Biochemist: How does an antibody grip a patch where greasy side chains lie among charges and exposed backbone, when every polar group it buries must give up water? Our target is a lipoyl-binding domain-containing protein from Brevibacillus.

Its sequence: MGLRYDVISPFAGAIERILFRTGERVHEGEVIFTLVDGQKSIDILAPVSGIIDAVEVERGDLVIASMILASIMLRYECERT

The starting antibody Fv: VH: QVQLVQSGAEVKKPGSSVKVSCKASGYPIKRMLISWVRQAPGQGLEYLGYIVALYDRTNYNDKFKGRVTITADKSTSTAYMELSSLRSEDTAVYYCARLEWDKDERLSIVWGQGTMVTVSS VL: DVVMTQSPLSLPVTLGQPASISCRSSQSLRLNKDNTRLYWFQQRPGQSPRRLIYKASNRYSGVPDRFSGSGSGTDFTLKISRVEAEDVGVYYCMQALSGILTFGQGTKLEIK

Structural biologist: The structures, and every verdict on whether binding rises, falls or holds, are computed rather than measured. Numbering runs sequentially along each chain, and each candidate is compared with the best design so far, the parent sequence.

Biochemist: Heavy-chain R57, in CDR-H2, rests against target F11. Is binding weaker or stronger with R57Y?

Structural biologist: Stronger, by prediction, so this becomes the parent sequence. Tyrosine meets the same F11, and an uncharged ring probably suits that nonpolar neighbor better than arginine does.

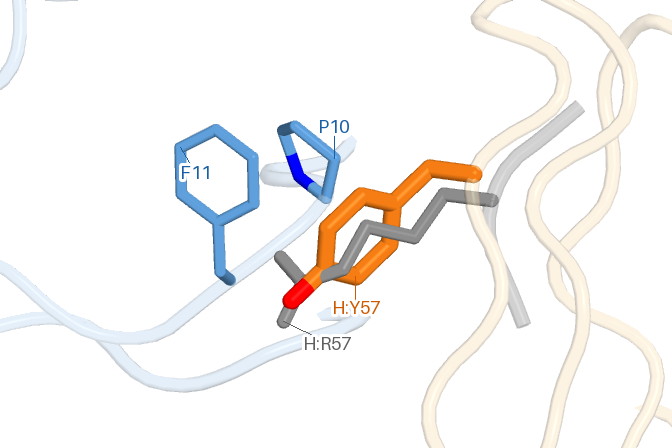
Heavy-chain R57Y beside target P10 and F11, with the old side chain gray, the new one orange and target residues blue. These views use one predicted model apiece and draw its polar contacts as dashes; the discussion ignores those that don't recur across predictions.

Biochemist: Heavy-chain L33, in CDR-H1, sits against target A65 and S66. Would you expect L33F to loosen the hold?

Structural biologist: No, the modelled hold is about the same, and leucine stays. Phenylalanine also reaches target I8, but the added contact brings no evident benefit.

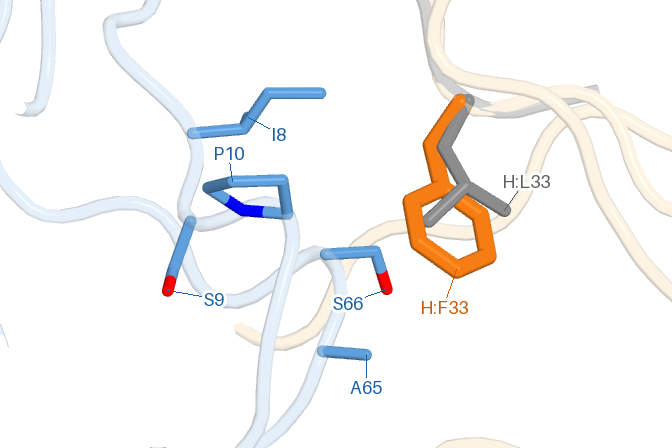
Heavy-chain L33F with target I8, A65 and S66.

Biochemist: In CDR-H3, heavy-chain E100 touches target I8 and I68, near the like-charged D6. Heavy-chain W101 lies against target I64, S66 and M67, with backbone-to-backbone hydrogen bonds to S66 and I68. True or false: E100G with W101R changes binding very little.

Structural biologist: False; predicted binding deteriorates sharply, and no reliable pose emerges. Glycine may slacken the loop while arginine replaces a broad nonpolar surface with charge, but I cannot separate their effects.

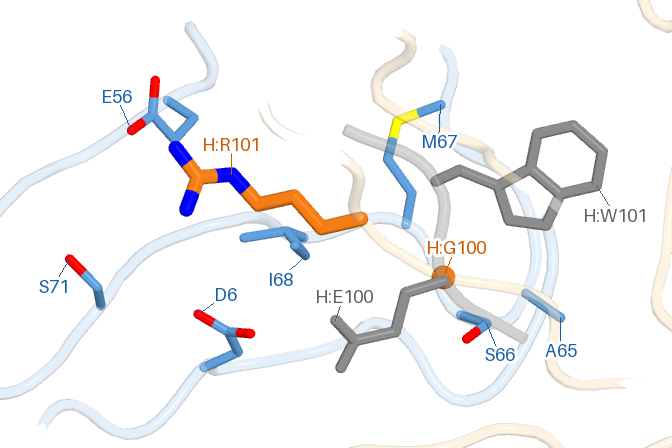
Heavy-chain E100G and W101R overlaid on the parent pose, near target D6, S66, M67 and I68.

Biochemist: Take heavy-chain E100 alone, with its acid near target D6. Does E100R weaken binding?

Structural biologist: Yes, in the prediction it does, even though arginine forms a salt bridge with target D6. It keeps target I68 but loses I8, so perhaps the charge pair fails to repay the lost packing and the cost of shedding water.

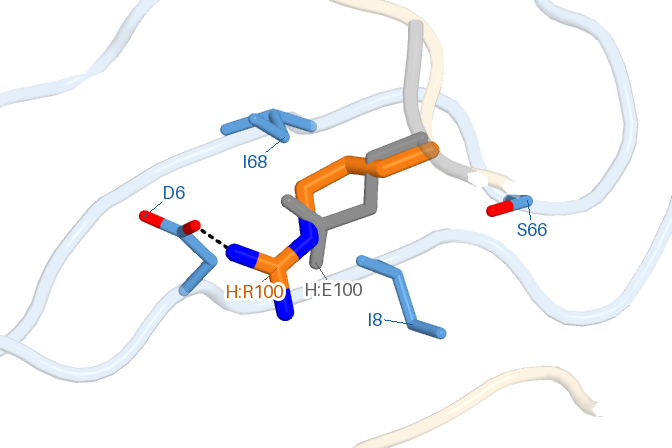
Heavy-chain E100R with target D6, I8 and I68.

Biochemist: Light-chain R37, in CDR-L1, contacts target I64 and hydrogen-bonds to the backbone of target L62. Weaker or stronger with R37I?

Structural biologist: Predicted stronger, and the swap is kept. Isoleucine loses the hydrogen bond and only grazes I64, so contacts don't explain the gain. Removing a charge beside a greasy patch may help.

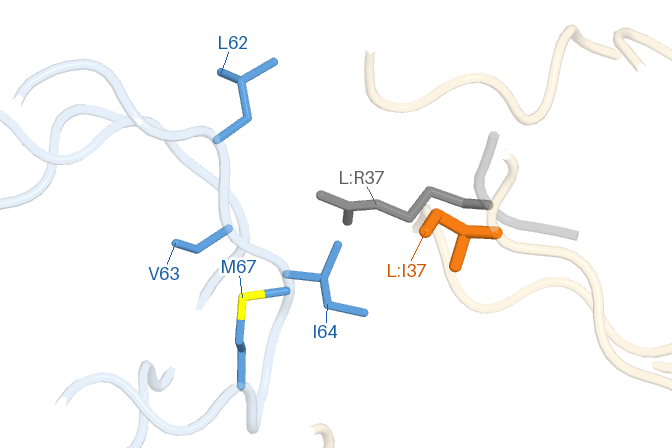
Light-chain R37I near target L62, V63, I64 and M67.

Biochemist: Light-chain G99, in CDR-L3, has no lasting contact with the target. Would you expect G99D to loosen the hold?

Structural biologist: No, it tightens the computed hold and joins the parent sequence. Aspartate lies against target F11 and hydrogen-bonds to the backbone of target A12, plausibly adding an anchor. Heavy-chain E100 also picks up contact with target I8.

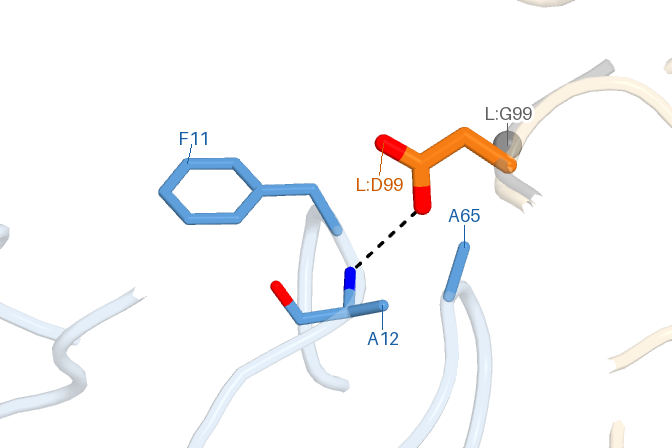
Light-chain G99D with target F11, A12 and A65.

Biochemist: Heavy-chain G26 in CDR-H1 makes no consistent contact, while heavy-chain Y55 in CDR-H2 covers target P10 and L45 and hydrogen-bonds to the L45 backbone. True or false: G26N with Y55D changes little.

Structural biologist: False; predicted binding is far worse, with no dependable pose. I suspect the trade of a large ring for a short acid on nonpolar surface, though neither swap is tested alone.

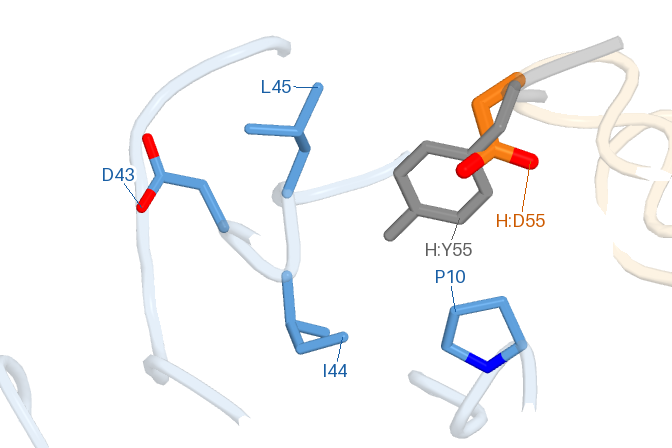
Heavy-chain Y55D overlaid on the parent pose, near target P10, D43 and L45.

Biochemist: Heavy-chain Y50, in CDR-H2, hydrogen-bonds to the backbone of target P10. Does Y50P weaken binding?

Structural biologist: Yes, as modelled. Proline makes no stable contact, light-chain D99 loses target F11 and A12, and heavy-chain P28 loses target Y5. Contacts gained with target I44 and P47 don't compensate. Proline may distort the strand and shift how the antibody sits.

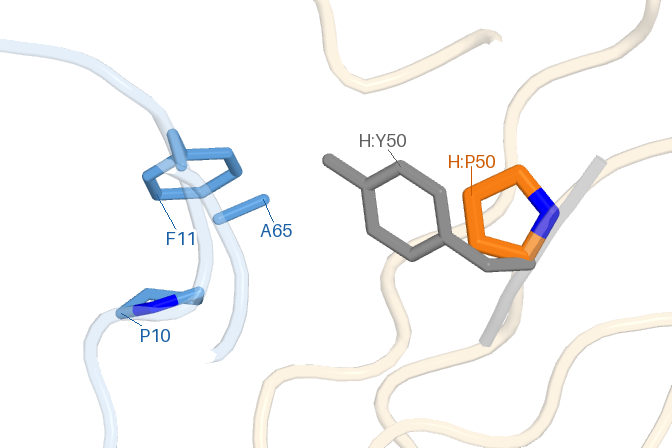
Heavy-chain Y50P with target P10, F11 and A65.

Biochemist: Heavy-chain Y57 leans on target F11. Weaker or stronger with Y57I?

Structural biologist: Neither, by prediction, so tyrosine stays. Isoleucine touches target P10 and F11, and heavy-chain Y50 gains target A65. Apparently an aliphatic side chain serves as well as a ring here.

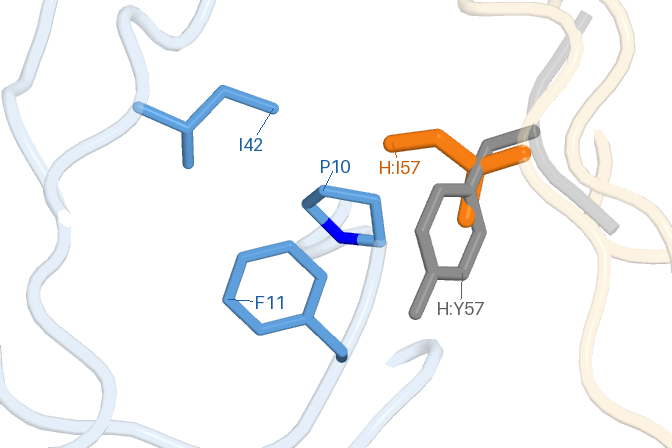
Heavy-chain Y57I with target P10, F11 and I42.

Biochemist: At that same contact with target F11, would you expect heavy-chain Y57F to loosen the hold?

Structural biologist: No, the expected hold is essentially unchanged, and the parent sequence stands. Phenylalanine still meets F11, which suggests the hydroxyl is dispensable.

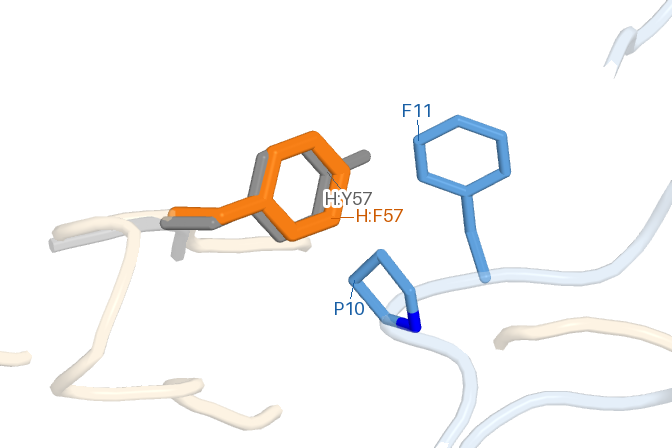
Heavy-chain Y57F beside target P10 and F11.

Biochemist: Heavy-chain L33 contacts target A65 and S66, and heavy-chain Y55 holds target P10 and L45. True or false: L33G with Y55N makes little difference.

Structural biologist: False; computed binding falls steeply, and the pose is too uncertain to read. Both swaps remove nonpolar bulk, a likely cause, but their shares are unknown.

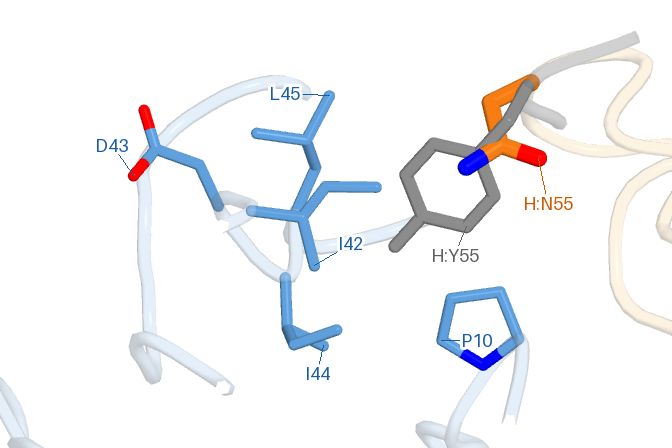
Heavy-chain Y55N overlaid on the parent pose, near target P10, I42 and L45.

Biochemist: Light-chain I37 only brushes target I64. Does I37G weaken binding?

Structural biologist: Yes, it is predicted to. Glycine has no persistent contact, although heavy-chain Y50 gains target A65. Shedding arginine's charge may therefore be only part of isoleucine's advantage; its bulk could support the loop.

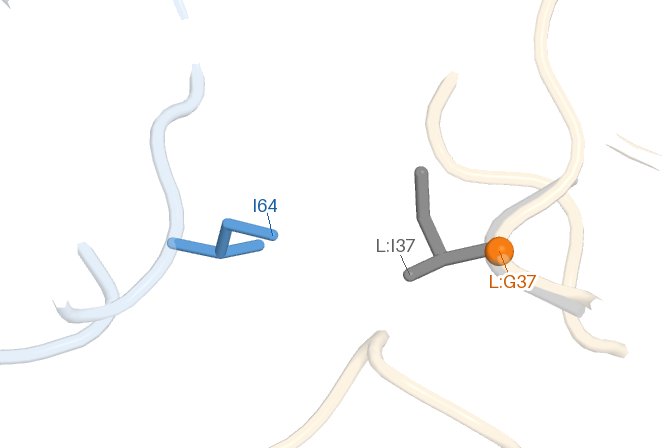
Light-chain I37G beside target I64.

Biochemist: Heavy-chain L33 still meets target A65 and S66, while heavy-chain D102 in CDR-H3 skims target M67 and I68. Weaker or stronger with L33W plus D102G?

Structural biologist: Much weaker in the prediction. Tryptophan adds target I8 and P10, and glycine just skims I68. Elsewhere, heavy-chain Y27 loses its hydrogen bond to the target D6 backbone, and heavy-chain P28 and E100 lose target Y5 and I8, respectively. The big ring may wedge the surfaces apart, or glycine may loosen CDR-H3.

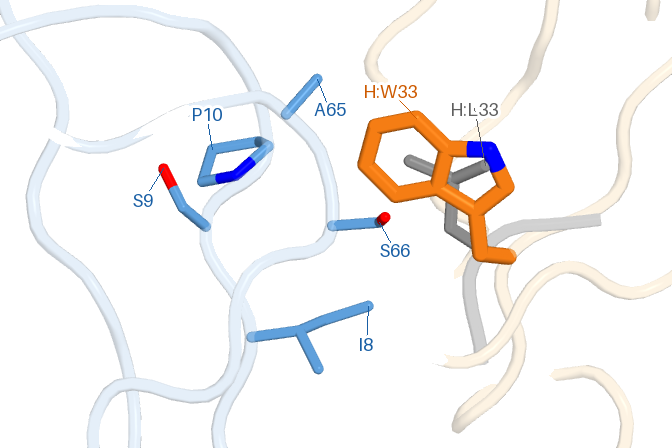
Heavy-chain L33W with target I8, P10, A65 and S66.

Biochemist: Heavy-chain V52 in CDR-H2 presses on target P10, and light-chain L97 in CDR-L3 grazes target A12 and I64. Would you expect V52N with L97V to loosen the hold?

Structural biologist: Yes, the modelled hold loosens greatly. Asparagine scarcely reaches target I8 and P10, while the new valine keeps leucine's faint contacts. A polar amide displacing nonpolar packing seems the likelier cause, though the pair cannot establish that.

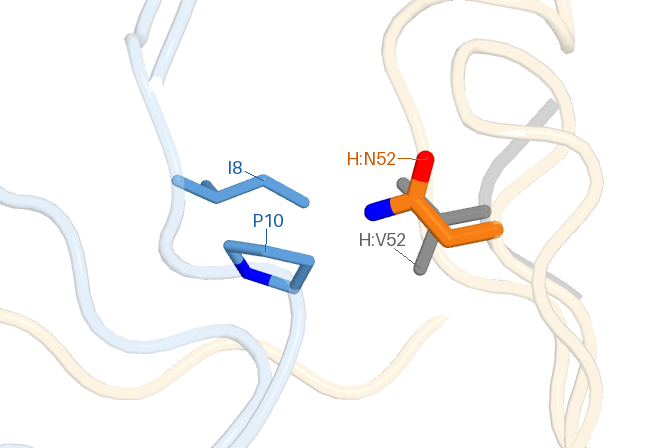
Heavy-chain V52N with target I8 and P10.

Biochemist: Heavy-chain R31 in CDR-H1 lies against target Y5 and P47, and heavy-chain E105 in CDR-H3 hardly reaches target M67. True or false: R31H with E105M changes binding very little.

Structural biologist: False; predicted binding improves, and both swaps carry forward. Histidine keeps Y5 and P47, methionine settles onto target I64 and M67, and heavy-chain Y50 gains target A65. A flexible nonpolar chain should suit that patch better than an acid, but either swap could be responsible.

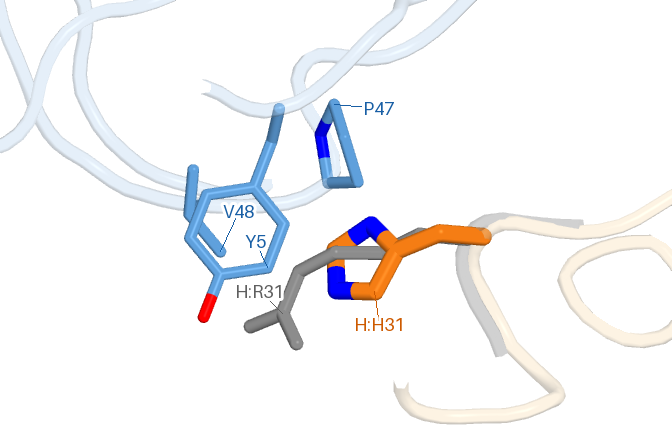
Heavy-chain R31H with target Y5, P47 and V48.

Biochemist: Heavy-chain D102 now just brushes target I68. Does D102T weaken binding?

Structural biologist: No, computed binding looks unaffected, and aspartate stays. Threonine grazes target M67 instead, so probably neither side chain contributes much directly.

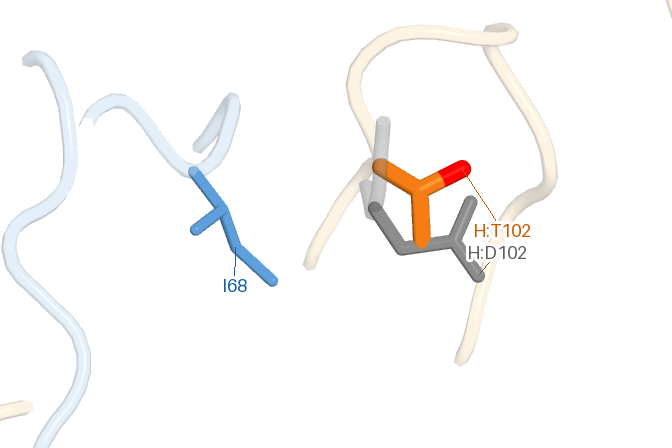
Heavy-chain D102T beside target I68.

Biochemist: Heavy-chain Y57 now touches target F11 and K40, while light-chain S98 in CDR-L3 has no regular partner on the target. Weaker or stronger with Y57F plus S98Q?

Structural biologist: Neither, as predicted, so the parent sequence remains. Phenylalanine contacts target P10 and F11, and glutamine finds no lasting partner. That again fits a dispensable hydroxyl.

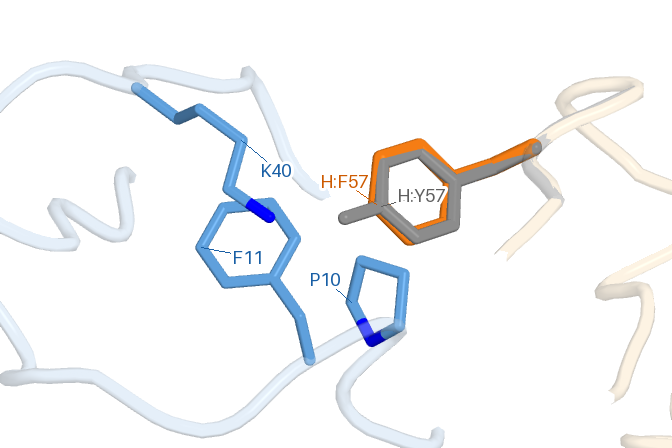
Heavy-chain Y57F with target P10, F11 and K40.

Biochemist: Which candidate ranks best overall?

Structural biologist: The one carrying heavy-chain R31H, R57Y and E105M with light-chain R37I and G99D. Its predicted binding is far better than the starting antibody's, and its interface is modelled with confidence.

Its sequence: VH: QVQLVQSGAEVKKPGSSVKVSCKASGYPIKHMLISWVRQAPGQGLEYLGYIVALYDYTNYNDKFKGRVTITADKSTSTAYMELSSLRSEDTAVYYCARLEWDKDMRLSIVWGQGTMVTVSS VL: DVVMTQSPLSLPVTLGQPASISCRSSQSLRLNKDNTILYWFQQRPGQSPRRLIYKASNRYSGVPDRFSGSGSGTDFTLKISRVEAEDVGVYYCMQALSDILTFGQGTKLEIK

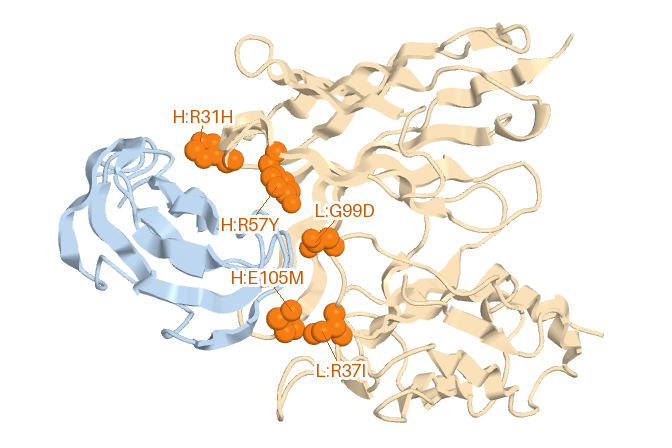
The whole final complex, with the target pale blue, the binder pale orange and side chains that differ from the start as orange spheres.

Biochemist: So what does this target want from a binder?

Structural biologist: The predictions favor nonpolar packing secured by hydrogen bonds to the target's backbone. Around target P10 and F11, that means heavy-chain Y50 and Y55 for their rings and hydrogen bonds, compact V52, and tyrosine, phenylalanine or isoleucine at heavy-chain position 57. Light-chain D99 supplies an acceptor for the backbone of target A12.

Along target I64 to I68, they favor heavy-chain W101 with its backbone pairing, leucine or phenylalanine at heavy-chain position 33, and isoleucine over arginine or glycine at light-chain position 37. Heavy-chain M105 on that patch and H31 against target Y5 and P47 are favored as a pair.

They disfavor proline at heavy-chain position 50 and arginine at 100, despite its salt bridge. With less certainty, because these swaps come in pairs, they also argue against small polar residues at heavy-chain 52 and 55, glycine or tryptophan at 33, arginine at 101, and glycine at 100 or 102.